User: My target is a bacterial protein containing a transposase zinc-ribbon domain, and my binder is a nanobody.

Target sequence: MGAKAKFSEGWCYETLREARWPNGTICPYCGQGRVTTHTRFTNTPRHRYLCLDCRRTFSDLTGTPFARTNLPLSTWFFCLQLSGQGLRTSELARELRVKWDTLLYMQRRLTLPLNRPGLIRRLREAAQEIQSE

Starting nanobody: QVQLVETGGGLVQAGGSLRLSCVASGGTFDVRRMGWFRQAPGKERDFVAGIFIKSSYTYYQDSVKGRFTISRDNAKNTVYLQMNSLKPEDTAVYYCKARVRLPGEGTGGSSVWGRGTLVTVSS

In silico complex, binder last:
């Protein structure tokens, strides 16, 4: 059972937006809240935004460990869900169906400093909440 | 303090329907997400359905997709679980859960649980 069967991309992005911006979207470049969603992306799981103050664009992933990778957000959520279960690295790579080097990359990215305190903790809690079995 | 009250549980024959309600009340709070969980005798509490309040995005455990529908009433801090095509394995105590933010809380928020309502589905 792969990450797609466990988590839909829609749920992942909704969860990320809630955890990241509980009081409304904030531009990661200038810190202002005057942003608009590109209409073209409103019907897709990942949203993109234009900051009306600094004029930069960004996405739901900008400034997070999940940016600039080919890994779907569902794979990251599955990793977060399993990380609290005491699995060894080899077991975790097998469950995620990723190569060893990919898992080491993911674990490194998750330990880097983040702009928002507790973001990874909140995402892990959300992933574990919907775990059946 | 924030309180959740579930109603609508009861006894129903297999193939029947029930509608559960959960009302959030008590003090000033901002509800971010609500959901339903259930616990059958001798089993762990399992997720059933959830809804993100601002976006109205809904999500379901696979075993209930197509049979159960979560919805909300924007005016009343209330969510519903419409349960159709009920099966004996749906028998459980159903709990409402809310993720809320109280005035003065940071970005973390708090989770509140209801007391539960019993649903029994007979063969």
């Amino acid at each position: 059972m792969g990450a797609k069967a466990k988590f839909s991309e829609g749920w992942c992005y909704e969860t990320l937006r809630e955890a990241r911006w509980p009081n409304g979207t904030i531009c990661p470049y200038c810190g202002q809240g005057r942003v608009t969603t590109h209409t073209r992306f409103t019907n897709t799981p990942r949203h993109r935004y234009l900051c009306l103050d600094c004029r930069r664009t960004f996405s739901d992933l900008t400034g997070t460990p999940f940016a600039r990778t080919n890994l779907p957000l569902s794979t990251w959520f599955f990793c977060l869900q399993l990380s609290g279960q005491g699995l060894r690295t080899s077991e975790l790579a097998r469950e995620l169906r990723v190569k060893w080097d990919t898992l080491l990359y993911m674990q490194r990215r998750l330990t880097l400093p983040l702009n928002r305190p507790g973001l990874i903790r909140r995402l892990r809690e959300a992933a574990q909440e919907i775990q059946s079995e | 303090q924030v309180q959740l009250v579930e109603t609508g549980g009861g006894l129903v024959q297999a193939g029947g329907s029930l509608r559960l309600s959960c009302v959030a009340s008590g003090g000033t709070f901002d509800v971010r997400r609500m959901g339903w969980f259930r616990q059958a005798p001798g089993k762990e509490r399992d997720f059933v359905a959830g809804i993100f309040i601002k976006s109205s995005y809904t999500y379901y455990q696979d075993s209930v997709k197509g049979r159960f529908t979560i919805s909300r009433d924007n005016a009343k801090n209330t969510v519903y679980l419409q349960m159709n095509s009920l099966k004996p394995e749906d028998t459980a105590v159903y709990y409402c859960k809310a993720r809320v933010r109280l005035p003065g809380e940071g970005t973390g928020g708090s989770s509140v649980w209801g007391r539960g309502t019993l649903v029994t589905v007979s063969s």

Where do they meet?

Model: The site includes the target's helical residues Gly10, Trp11, Glu14, Thr15 and Glu18, nearby Ser8, and the loop from Trp21 to Gly24. It extends to helical Arg122, Ala126, Glu129 and Ile130 and the chain's tail. All structures and binding outcomes here are computed predictions, not measurements. Numbering is sequential along each chain, and "the parent" means the best design so far.

User: Does binding get better or worse with S55I?

Model: Far worse, the prediction says. The binder's Ser55, in CDR2, hydrogen-bonds to target Glu14, and with isoleucine no reliable binding arrangement emerges. Losing the hydroxyl, adding branched bulk, or both could be responsible.

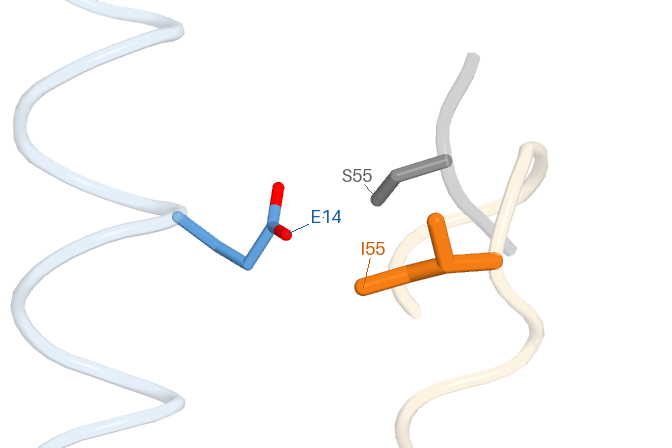
S55I beside target Glu14, with the old side chain gray, the new one orange and target residues blue. Here and below, any dashes link polar atoms that lie close in one sampled model; the description keeps to bonds found in a majority of the models.

User: Would you keep the K97N variant or drop it?

Model: Drop it; predicted binding suffers. Lys97 in CDR3 lies against target Glu129 and forms a salt bridge with it. Asparagine, shorter and neutral, makes no lasting contact, and binder Phe37 also loses its contact with that glutamate. Reach and positive charge probably both help here.

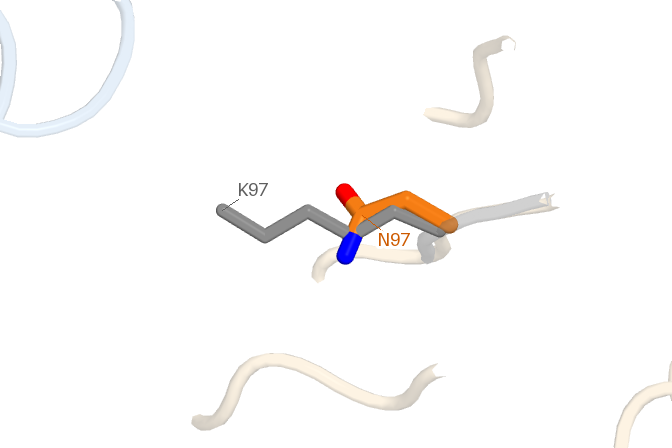
K97N, with the old binder superimposed on the new pose and no target residue near enough to draw.

User: Does Y59N hold the target more firmly than the parent does?

Model: No, less firmly in the model. Asparagine at this CDR2 position still touches target Trp11, but presumably offers the indole less surface than tyrosine's ring does. Elsewhere, binder Arg99 gains a salt bridge to target Glu125, while binder Phe37 loses touch with target Glu129.

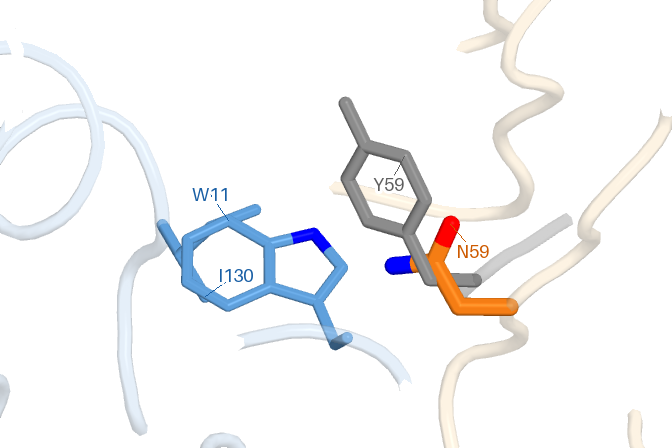
Y59N with target Trp11 and Ile130.

User: Should I expect R101V to leave binding intact, or change it?

Model: Expect a change for the better, so this variant becomes the parent. Arg101 in CDR3 hydrogen-bonds to target Asn23, whereas valine has no consistent partner. The contacts don't explain the gain, though they suggest that bond is dispensable.

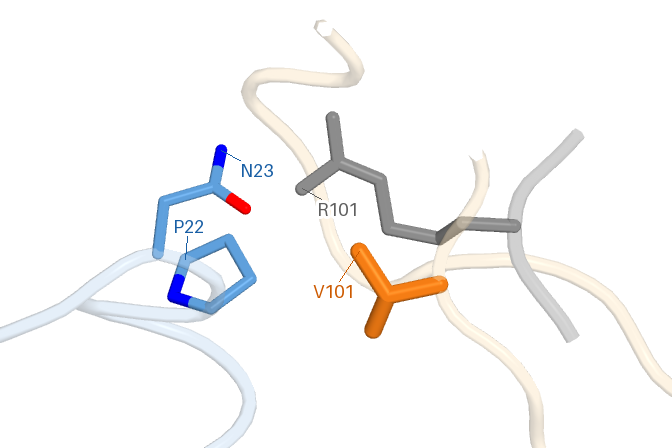
R101V near target Pro22 and Asn23.

User: How would you describe the impact of Y57H?

Model: Strongly negative, as modelled. Tyr57 in CDR2 rests against target Gly10, Trp11 and Glu14, and hydrogen-bonds to Ser8 and the Trp11 backbone. Histidine retains only the Gly10 and Glu14 contacts. Its smaller ring apparently cannot span this patch as tyrosine does.

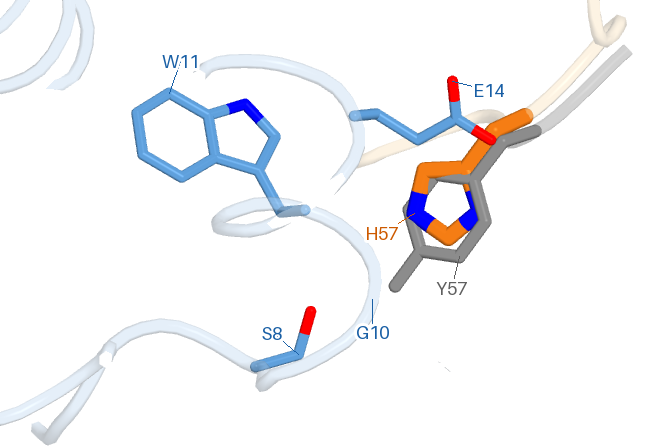
Y57H among target Ser8, Gly10, Trp11 and Glu14.

User: Is binding better or worse with S55A/Y57F?

Model: It is predicted to be much worse, and the nanobody cannot be placed with confidence. Each substitution removes a hydroxyl from a residue that hydrogen-bonds to the target: Ser55 to Glu14, and Tyr57 to Ser8 and the Trp11 backbone. Neither adds bulk, which points to the lost polar groups, although their separate shares are unknown.

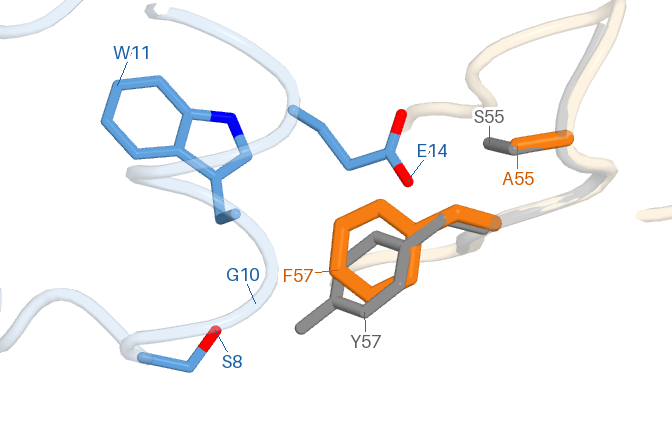
S55A/Y57F laid onto the parent's pose, with target Ser8, Gly10, Trp11 and Glu14.

User: Should I keep or drop F52R/G108K?

Model: Drop it; computed binding suffers badly. Phe52 in CDR2 covers target Trp11, Glu14, Thr15 and Glu18. Arginine adds a hydrogen bond to Thr15 and a salt bridge to Glu18 but gives up Trp11. In CDR3, Gly108 grazes target Arg122, while lysine finds no stable partner. Binder Arg33 also gains a salt bridge to target Glu129, and binder Glu44 meets target Glu133. Lost aromatic packing may outweigh these additions, but neither substitution can be blamed alone.

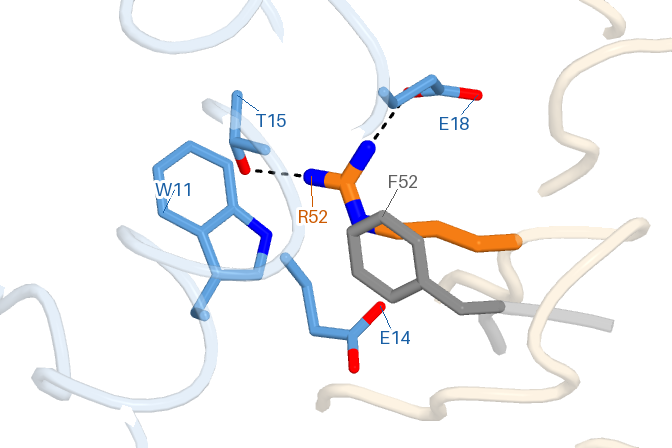
F52R with target Trp11, Glu14, Thr15 and Glu18.

User: Is the target bound more firmly with K54R/R99L?

Model: Yes, more firmly by prediction, and both substitutions join R101V in the parent. Neither old side chain engages the target steadily. Now Arg54 in CDR2 hydrogen-bonds to the backbone of target Pro22, and Leu99 in CDR3 brushes target Glu18. Arginine's guanidinium is well suited to backbone carbonyls, but the gain could come from either change or both.

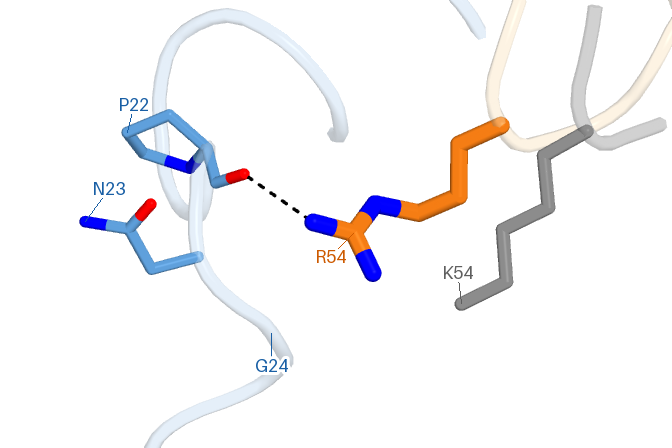
K54R beside target Pro22, Asn23 and Gly24.

User: Does G109V leave binding intact?

Model: It changes predicted binding for the worse, so glycine stays. Neither residue at this CDR3 position keeps hold of the target, and binder Arg32 even gains a hydrogen bond to the backbone of target Pro22. The contacts offer no explanation; valine may restrict a loop shape that glycine allows.

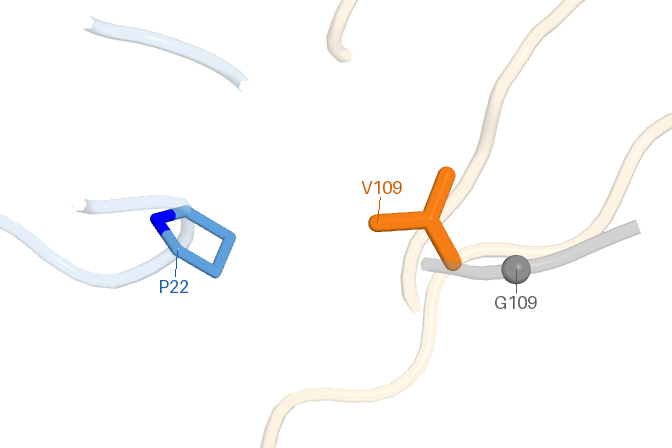
G109V with target Pro22.

User: What impact does R32L have?

Model: A positive one in the model, so it is carried forward. In the parent, Arg32 of CDR1 lies against target Glu18 and Pro22 and hydrogen-bonds to Asn23. Leucine keeps the packing without the bond, and binder Arg33 now also nestles against target Glu18. A compact nonpolar side chain plausibly suits the proline ring and the glutamate's carbon stem.

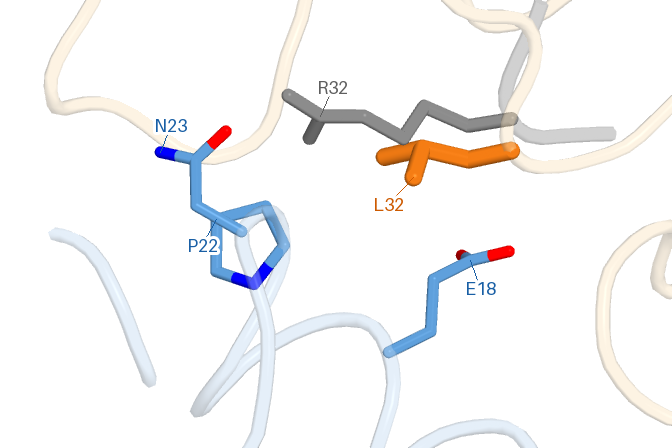
R32L with target Glu18, Pro22 and Asn23.

User: Does L99H make binding worse or better?

Model: Most likely neither, going by the prediction, and the parent keeps leucine. Binder Leu99 now sits against target Glu18, and histidine hydrogen-bonds to that residue instead. The two kinds of contact seem to trade about evenly.

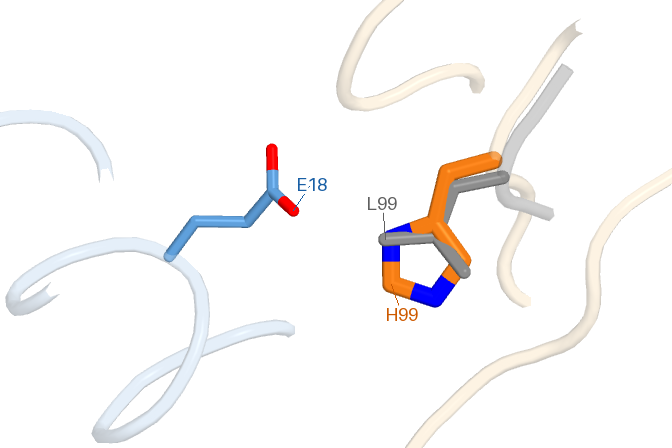
L99H beside target Glu18.

User: Would you keep L32Y/R33V?

Model: Drop it; expected binding falls sharply. Binder Tyr32 touches target Pro22 and bonds to its backbone, but lacks leucine's contact with target Glu18. Binder Val33 loses both the packing and the salt bridge that arginine makes with Glu18, and the nanobody shifts position. The missing charge pair is a plausible cause, though tyrosine's bulk may contribute.

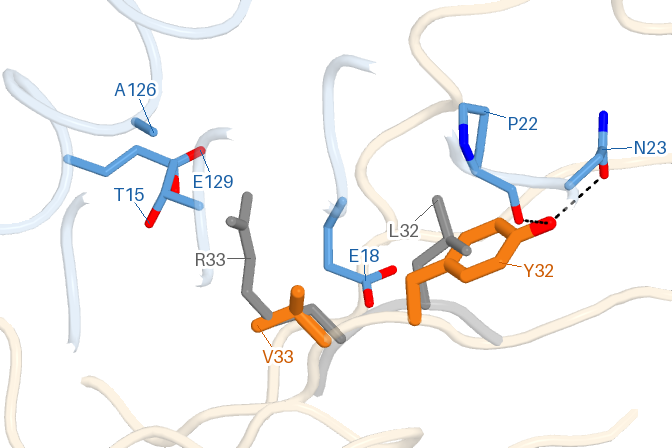
L32Y/R33V with target Thr15, Glu18, Pro22, Asn23, Ala126 and Glu129.

User: Does E105K give a firmer hold than the parent has?

Model: No, the modelled hold is about as firm, and the parent is unchanged. Glutamate and lysine at this CDR3 position both just skim target Asn23, so charge probably matters little here.

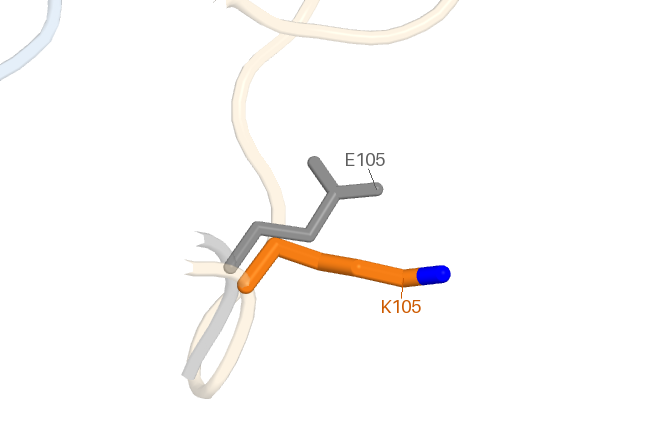
E105K, with no target residue close enough to draw.

User: Should I expect S55F to change binding?

Model: Expect a large change for the worse. Phenylalanine cannot reproduce serine's hydrogen bond to target Glu14, and no convincing complex is predicted. Together with S55I and the alanine-containing pair, this suggests a need for a small hydrogen-bond donor.

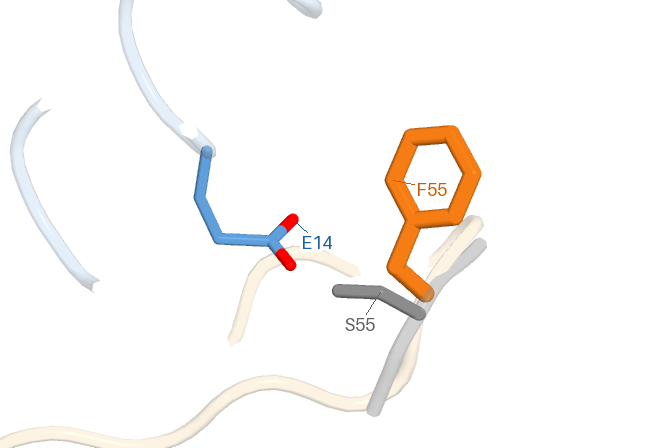
S55F laid onto the parent's pose, beside target Glu14.

User: How would you rate the impact of G108A?

Model: Negligible, as computed, so the parent retains glycine. Binder Gly108 lightly touches target Pro22 and Arg122, while alanine settles against Arg122. A methyl group seems to fit without adding much.

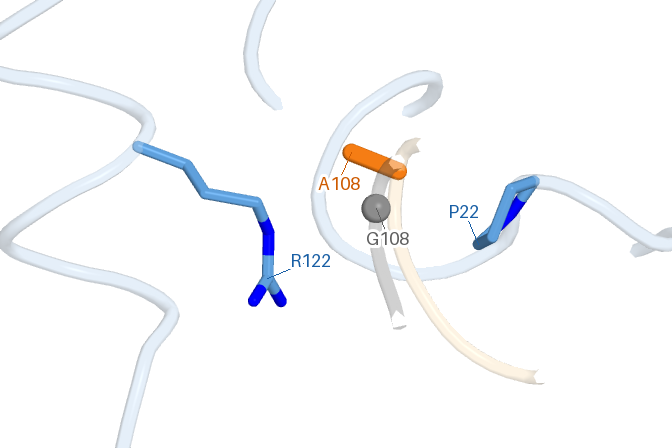
G108A with target Pro22 and Arg122.

User: Is F52E/R54L better or worse for binding?

Model: Far worse by prediction, with no trustworthy placement on the target. In the parent, binder Phe52 covers the target helix from Trp11 to Glu18, and binder Arg54 bonds to the backbone of target Trp21 and Pro22. Glutamate would bring negative charge near target Glu14 and Glu18, and leucine's side chain cannot donate hydrogen bonds. Either could hurt.

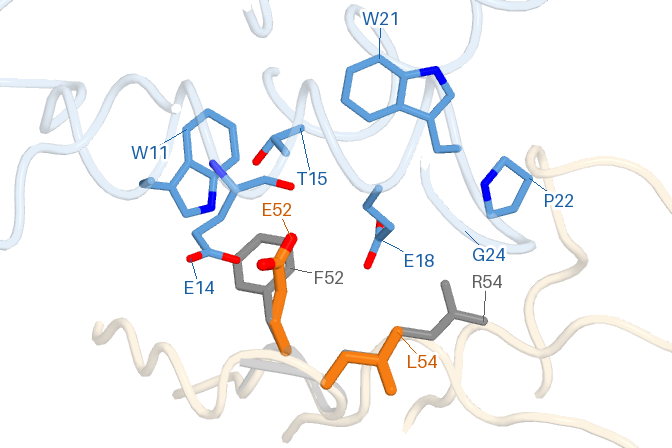
F52E/R54L laid onto the parent's pose, with target Trp11, Glu14, Thr15, Glu18, Trp21, Pro22 and Gly24.

User: Which design is best overall?

Model: The one carrying R32L/K54R/R99L/R101V. It is predicted to bind far better than the starting nanobody, with a confidently modelled interface.

Its sequence: QVQLVETGGGLVQAGGSLRLSCVASGGTFDVLRMGWFRQAPGKERDFVAGIFIRSSYTYYQDSVKGRFTISRDNAKNTVYLQMNSLKPEDTAVYYCKALVVLPGEGTGGSSVWGRGTLVTVSS

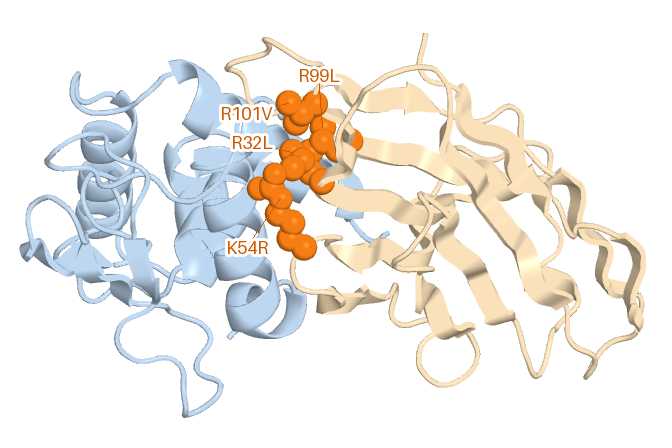
The whole final complex, with the target pale blue, the binder pale orange and the side chains that differ from the start as orange spheres.

User: What does this target want from a binder?

Model: The predictions favor a CDR2 that lays aromatic rings over the target helix around Trp11, using Phe52, Tyr57 and Tyr59. Tyr57 adds hydrogen bonds, and the small binder Ser55 supplies one to target Glu14.

They also favor positive side chains facing the target's glutamates: binder Lys97 at Glu129, and Arg33 at Glu18. Binder Arg54 donates hydrogen bonds to the target loop's backbone, although the evidence for both arginines comes from paired substitutions. Leucine suits binder position 32 and valine suits 101, even at the cost of bonds to target Asn23, while position 99 accepts leucine or histidine. Framework Phe37 and Phe47 cover target Glu129 and Ile130, and binder Asp46 sits near the like-charged target Glu133, but no variant probes those three positions.

The predictions argue against bulky nonpolar residues at binder position 55, smaller replacements for Tyr57 or Tyr59, losing the Lys97 salt bridge, and valine at 109. With less certainty, since other substitutions accompany them, they also disfavor charge at position 52 and removing Arg33.